# A two-helix minibinder for 5-formyltetrahydrofolate cyclo-ligase

Target, 5-formyltetrahydrofolate cyclo-ligase from Lactobacillaceae: MDKVSFRKKQIDIMEEFMKSDQAQKEINEVYLKLFDDSGFKAAKSIGITLSMGSEIPTFPIIKECWDLGKEVYIPKTFKDYSMTFVQYTKDTELETSSFGVREPKNYQTDVLNPPELIIAPGLAFSEDKKARLGFGAGYYDRYLAQYPTKTVALALSRQYYLQTQWPVFVLDKPIDQIISVAKDA

Starting binder, 63 residues: HELTEEEQEIIRILTDLMEILNERIIELFRNMDPNDPDEWKLLARLIKMFYAAEDIQFAIVPR

The predicted pose of the binder on its target:
């Protein structure tokens, strides 16, 4: 199955799953697993998205980072599919991108590329290849080619695959670690 | 939202192109002379073509 078809299918699965009580239980478990992770504990700067729609909510993670004294960086994206990480604080002014994602209005200062640890977004993740299926724009693959750093993905049960189900290309960047409730089952 | 039959065909053609480009990029990584600037220029062009195909696929699918 090509990536486009798989993304459409995966989006539908997640829209339905995220309505369930099970999804909320898994989200809470994934937060706890992340906060216990040694790489997360050690990192002083965290790259993370401001989540939308049927994604795992990221603000509880951001708040925990701030409570622990970690710096949080969120992406600003550009028309050429490049990306930069900008510090996110309680005073950061936001705007909405063409994709509906909240982004910092000021991206001239407080920039860090890369943060020490990036929590990478995705629709699906596979253990055998450490593959990430993103939303299709290739921002993270391009970014990590230029700015290598540690990456972690958070995967609910319906996002986690033991064997990759979509094509993986040489330019697709693997995730260093996938944190999922499905690993402990 | 469902893709039309034409959109599905375009996606399949672009996927085939991305597979060809992927194999060519791998071959170049394995065999290129790192001191030859023309081979670096070729690699950059192939990468650019790969992402252009992916960008067209992304434009076809509504968000």
């Amino acid at each position: 199955m090509d990536k486009v078809s798989f993304r459409k299918k995966q989006i539908d699965i997640m829209e339905e799953f995220m309505k369930s009580d099970q999804a909320q239980k898994e989200i809470n478990e994934v937060y706890l697993k992340l906060f216990d992770d040694s790489g997360f504990k050690a990192a002083k700067s965290i790259g993370i998205t401001l989540s939308m729609g049927s994604e795992i909510p990221t603000f509880p993670i951001i708040k925990e980072c701030w409570d622990l004294g970690k710096e949080v960086y969120i992406p600003k994206t550009f028309k050429d599919y490049s990306m930069t990480f900008v510090q996110y604080t309680k005073d950061t002014e936001l705007e909405t991108s063409s994709f509906g994602v909240r982004e910092p209005k000021n991206y001239q200062t407080d920039v860090l590329n890369p943060p020490e640890l990036i929590i990478a977004p995705g629709l699906a993740f596979s253990e055998d290849k450490k593959a990430r299926l993103g939303f299709g724009a290739g921002y993270y693959d391009r970014y990590l080619a230029q700015y290598p750093t540690k990456t972690v993905a958070l995967a609910l049960s319906r996002q986690y695959y033991l064997q990759t189900q979509w094509p993986v290309f040489v330019l697709d960047k693997p995730i260093d670690q996938i944190i999922s409730v499905a690993k402990d089952a | 939202h469902e893709l039309t039959e034409e959109e599905q065909e375009i996606i399949r053609i672009l996927t085939d192109l991305m597979e060809i480009l992927n194999e060519r990029i791998i071959e170049l990584f394995r065999n290129m002379d790192p001191n030859d600037p023309d081979e670096w220029k070729l690699l950059a062009r192939l990468i650019k073509m790969f992402y252009a195909a992916e960008d067209i696929q992304f434009a076809i699918v509504p968000r």

The site includes the target's hydrophobic Phe169–Val170–Leu171 loop, a second loop from Phe135 to Gly138, and the nearby Tyr81, Phe99, Asp141 and Arg142. The target's N-terminal region adds Asp2, Val4 and Arg7. Binder helix 1 lies against Val4, Phe169 and Val170, while helix 2 runs from Leu171 toward Tyr81 and Phe99.

Every structure and binding effect here comes from computation, not experiment. Mutations are always in the binder, and each mutant is compared with the parent, the best design at that point.

## Helix 2 and the binder's termini

The first mutant changes Tyr51 to Glu, and predicted binding is much weaker. In the parent, the tyrosine rests against the target's Arg142 and Leu171; with glutamate, no reliable complex is modelled. A carboxylate could pair with arginine, but it is probably a poor replacement for a ring lying against leucine.

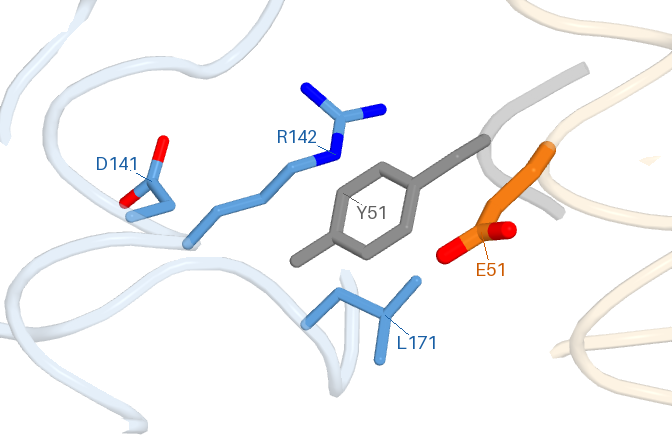
Binder Tyr51 to Glu beside target Asp141, Arg142 and Leu171, with the old side chain in gray, the new one in orange and target residues in blue. Each close-up shows one of several predicted models, with close polar atoms joined by dashes; the discussion ignores those that don't recur across predictions.

Changing His1 to Arg together with Val61 to Glu is predicted to boost binding. Position 1 gives up a backbone hydrogen bond to target Lys8 and now only grazes it. Glu61, in the C-terminal loop, keeps valine's contact with target Val4 and trades Lys8 for packing and a salt bridge with Arg7. Binder Phe58 also shifts from target Phe135 to Tyr81. The new charge pair is a plausible source of the gain, though neither mutation is tested alone. This mutant becomes the parent.

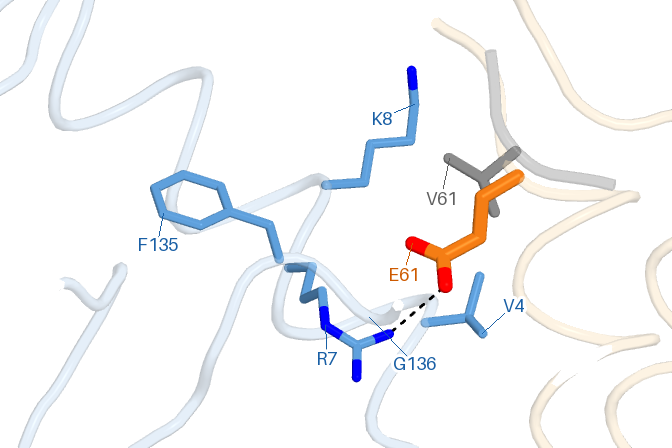
Val61 to Glu, with target Val4, Arg7, Lys8, Phe135 and Gly136.

## The helices across the Phe169 and Gly136 loops

Thr15 to Ile, Ile47 to Arg and Glu54 to Phe are together predicted to destabilize the complex severely. The parent's Thr15 brushes target Asp2, Ile47 sits on Leu171, and Glu54 lies near the like-charged Asp172. The mutant has no dependable pose to inspect. A charge against Leu171 or a bulky ring at position 54 could be responsible, but the effects cannot be separated.

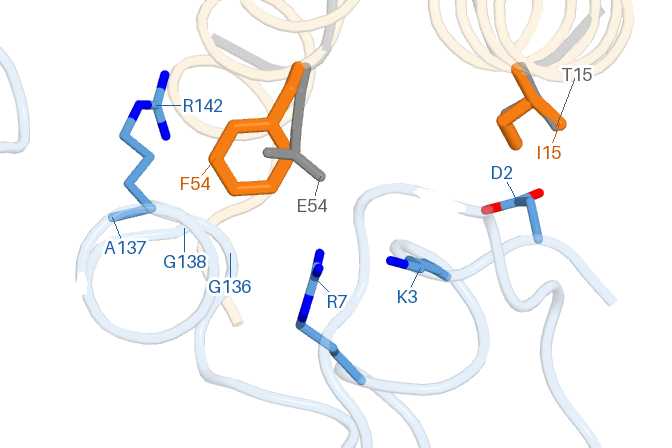
Glu54 to Phe and Thr15 to Ile, overlaid on the parent's pose near target Asp2, Lys3, Gly136 to Gly138 and Arg142.

The next mutant combines Arg1 to Asn, Asn22 to Gln and Phe50 to Lys, and is predicted to be strongly deleterious. It too lacks a credible pose. Arg1 contributes little contact in the parent, but Asn22 lies on target Phe169 and hydrogen-bonds to the Val170 backbone, and Phe50 covers Phe169 and Leu171. The longer glutamine may overshoot that backbone, and lysine would bring charge into a hydrophobic patch.

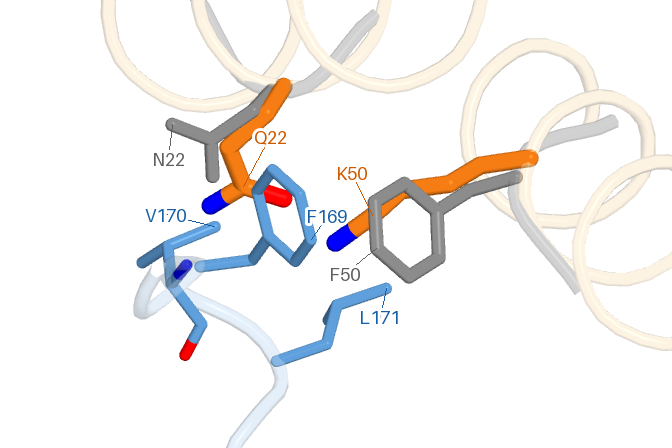
Asn22 to Gln and Phe50 to Lys, overlaid on the parent's pose beside target Phe169, Val170 and Leu171.

With Phe50 to Tyr, Phe58 to Tyr and Glu61 to Asp, predicted binding is far weaker. Tyr50 keeps the same partners, but Tyr58 loses target Phe99, and the shorter Asp61 leaves Val4 and Arg7 for a salt bridge with Lys8. Binder Met18 also comes off target Phe169. New salt bridges, from binder Glu54 to target Arg142 and binder Arg63 to target Glu15, do not compensate. These conservative mutations may together disturb a close hydrophobic fit.

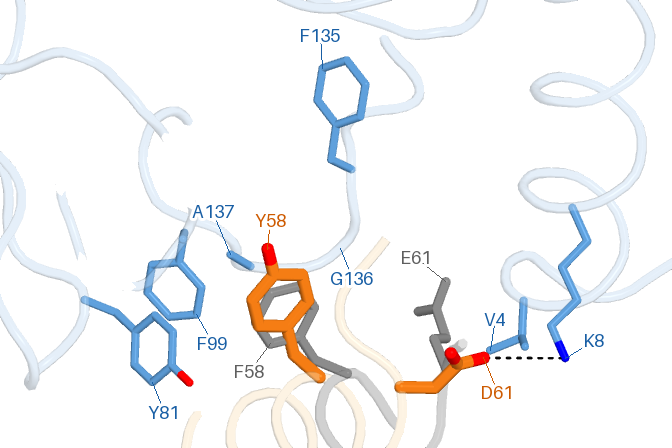
Phe58 to Tyr and Glu61 to Asp, with target Val4, Lys8, Tyr81, Phe99 and Phe135 to Ala137.

## Helix 2 along Gly136 and Arg142

Glu54 to Asn, on its own, is predicted to stabilize the complex. The acid near target Asp172 gives way to a neutral amide that hydrogen-bonds to the Gly136 backbone. Relief of repulsion and the new bond probably both help, even though binder Glu61 loses its packing against target Arg7. Asn54 is carried into the new parent.

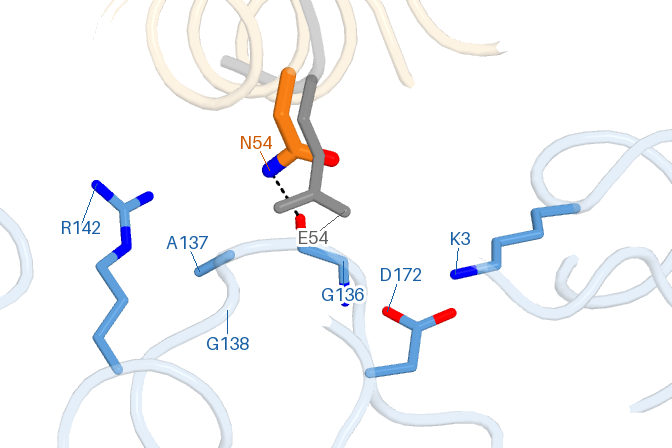
Glu54 to Asn, with target Lys3, Gly136 to Gly138, Arg142 and Asp172.

Pairing Tyr51 to Glu with Asp55 to Asn is predicted to diminish binding. Glu51 forms a salt bridge with target Arg142 but loses Leu171. Asn55 stays against target Tyr81, while its link to Arg142 changes from a salt bridge to a hydrogen bond. Moving the charge pair from position 55 to 51 apparently does not repay the lost aromatic packing, consistent with the first mutant.

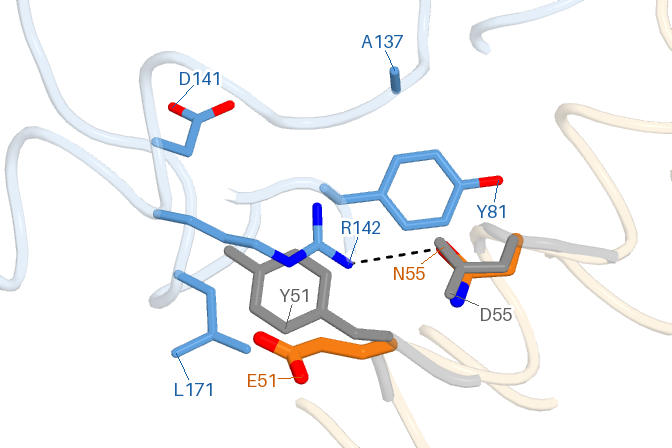
Asp55 to Asn and Tyr51 to Glu, with target Tyr81, Ala137, Asp141, Arg142 and Leu171.

Tyr51 to Trp with Asp55 to Ser is predicted to be neutral. The larger indole keeps target Arg142 and Leu171 and reaches Gly138 and Asp141 as well. Ser55 retains target Tyr81 and hydrogen-bonds to Arg142 in place of the salt bridge. A gain and a loss may cancel, or both may be small. The parent is kept.

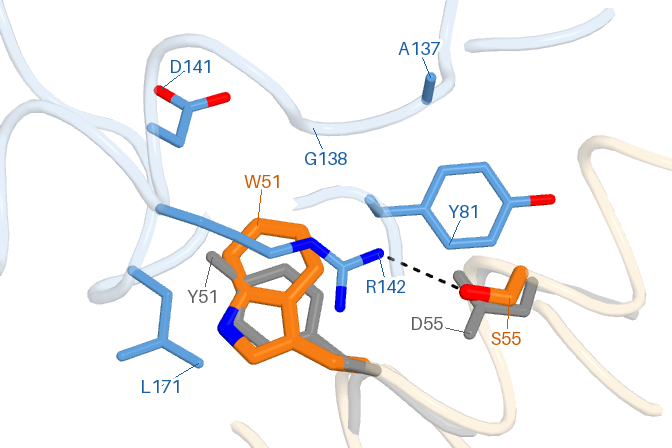
Tyr51 to Trp and Asp55 to Ser, with target Tyr81, Ala137, Gly138, Asp141, Arg142 and Leu171.

Predicted binding changes little when Glu19 to His and Glu27 to Tyr accompany Asp55 to Ser. His19 extends the contact with target Phe169 to Pro167, and position 27 has no lasting target contact as either residue. Ser55 again hydrogen-bonds to target Arg142, which suggests that a neutral polar side chain can serve here. None of these mutations is retained.

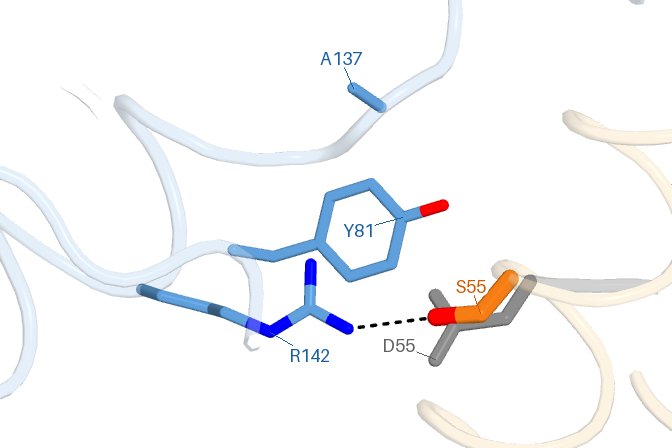
Asp55 to Ser, with target Tyr81, Ala137 and Arg142.

## Helix 1 and the edges of the site

The single mutation Ile25 to Arg is predicted to diminish binding sharply. Isoleucine nestles against target Val170 and Leu171, whereas the arginine mutant cannot be placed with confidence. This patch likely needs a compact hydrophobic partner and offers no acid to offset a buried positive charge.

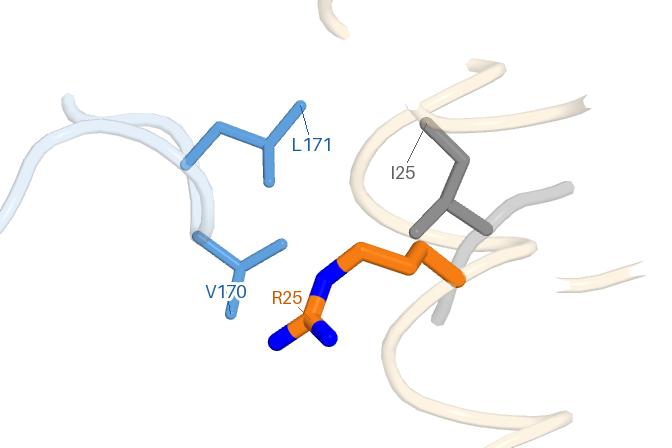
Ile25 to Arg, with target Val170 and Leu171.

Combining Glu19 to His with Ala59 to Glu leaves predicted binding about the same. His19 again touches target Pro167 and Phe169. Glu59 reaches target Tyr81 with a hydrogen bond, where alanine made no steady contact, but binder Glu61 loses its salt bridge to target Arg7. The changes may offset one another, and the parent stays.

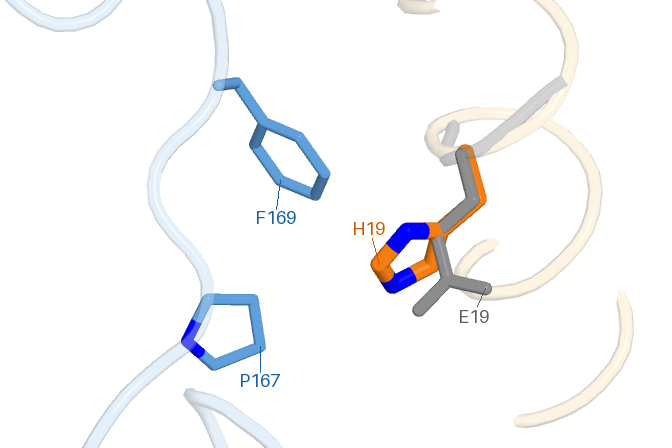
Glu19 to His, with target Pro167 and Phe169.

Asn22 to Val, Ile25 to Tyr and Arg63 to Trp make predicted binding much weaker. No trustworthy pose emerges. Valine's side chain cannot reproduce Asn22's hydrogen bond to the target Val170 backbone, and tyrosine may crowd the space Ile25 fills against Val170 and Leu171. The parent's Arg63 only skims target Phe135, so the helix 1 mutations are the likelier causes, though none is isolated.

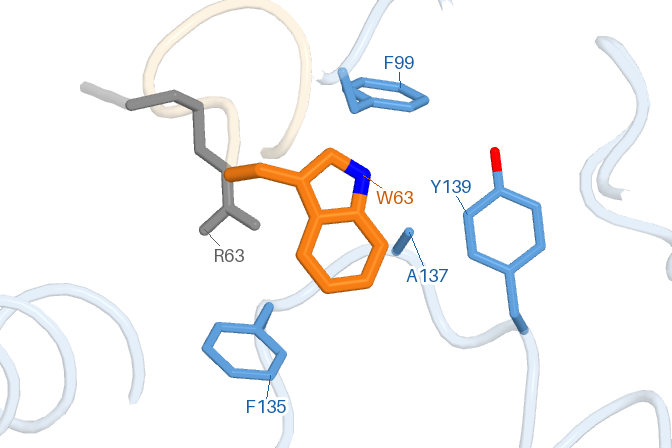
Arg63 to Trp, overlaid on the parent's pose near target Phe99, Phe135, Ala137 and Tyr139.

A mutant carrying Leu3 to Phe, Ile26 to Thr and Tyr51 to Trp is predicted to be roughly neutral. Phe3 turns a slight contact with target Val4 into packing on Val4 and Lys8, and Trp51 again adds Gly138 and Asp141. The smaller Thr26 nearly loses target Val170, while binder Phe29 picks up Leu171. Gains may be balanced by the thinner cover on Val170, and the parent is unchanged.

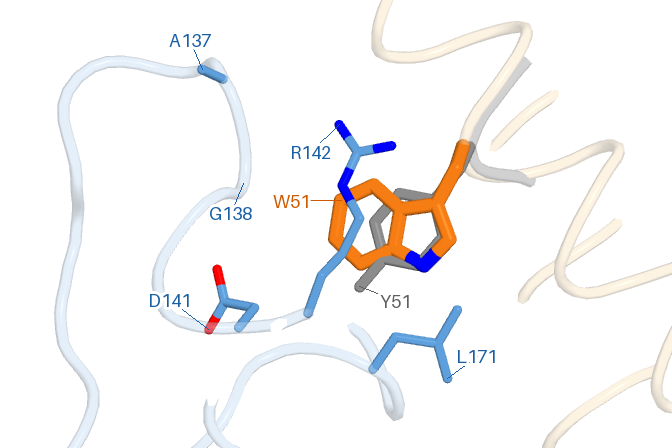
Tyr51 to Trp, with target Ala137, Gly138, Asp141, Arg142 and Leu171.

Thr15 to Asn, Tyr51 to Trp and Ala59 to Glu are jointly predicted to be beneficial. Where threonine hardly reaches target Asp2, Asn15 packs against it and forms a hydrogen bond. Trp51 spans target Gly138, Asp141, Arg142 and Leu171, and Glu59 hydrogen-bonds to Tyr81. Trp51 and Glu59 have each appeared in neutral mutants, but here no offsetting loss is seen. The gain belongs to the combination, and all three mutations pass to the new parent.

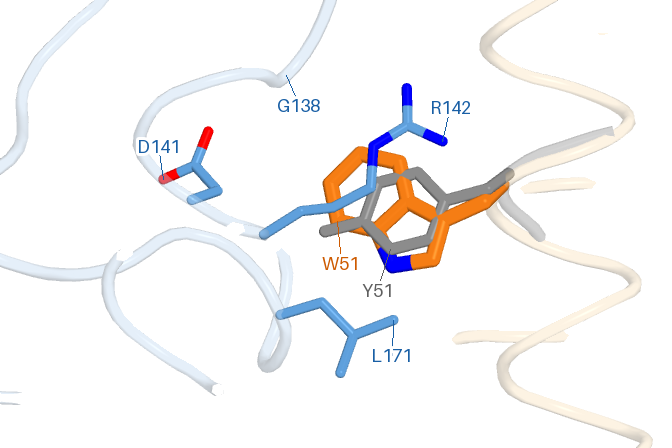
Tyr51 to Trp, with target Gly138, Asp141, Arg142 and Leu171.

Phe29 to Met with Asp55 to Ser has no clear effect on predicted binding. Phe29 makes no persistent target contact in this parent, and methionine only just reaches Val170. Ser55 once more keeps target Tyr81 and exchanges the Arg142 salt bridge for a hydrogen bond. Both positions seem tolerant of these changes, and the parent stands.

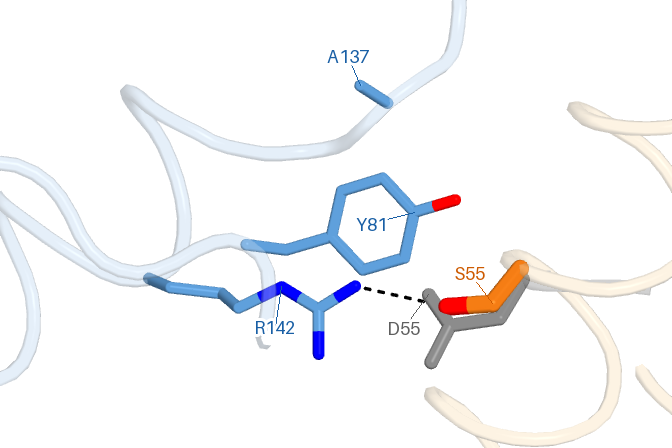
Asp55 to Ser, with target Tyr81, Ala137 and Arg142.

## The whole interface

The best design carries His1 to Arg, Thr15 to Asn, Tyr51 to Trp, Glu54 to Asn, Ala59 to Glu and Val61 to Glu. Its interface is modelled with confidence, and its predicted binding is much stronger than the starting binder's.

Final binder: RELTEEEQEIIRILNDLMEILNERIIELFRNMDPNDPDEWKLLARLIKMFWAANDIQFEIEPR

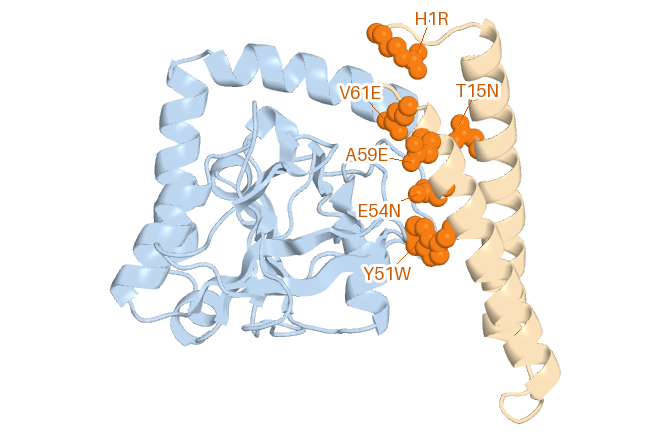
The final complex, with the target in pale blue, the binder in pale orange and side chains that differ from the start as orange spheres.

The predictions favor hydrophobic cover for the target's Phe169–Leu171 loop, supplied by binder Met18, Ile25, Ile26, Ile47 and Phe50, with Asn22 reaching the Val170 backbone. They favor an aromatic residue at binder position 51, against target Arg142 and Leu171, and retention of Phe58 among target Tyr81, Phe99, Gly136 and Ala137.

Around this core, the predictions favor polar side chains matched to specific target partners: Asn54 for the Gly136 backbone and, as parts of combinations, Asn15 for Asp2, Glu59 for Tyr81 and Glu61 for Arg7. Binder position 55 accepts Asp or Ser beside target Arg142, and positions 19, 27 and 29 tolerate the changes tried.

They disfavor arginine at binder position 25 and glutamate at 51 or 54. Combined mutants also caution against charge at 47 or 50, replacing Asn22, and the joint swap of Phe50 and Phe58 to Tyr with Glu61 to Asp. In these models, an added salt bridge does not make up for lost hydrophobic packing.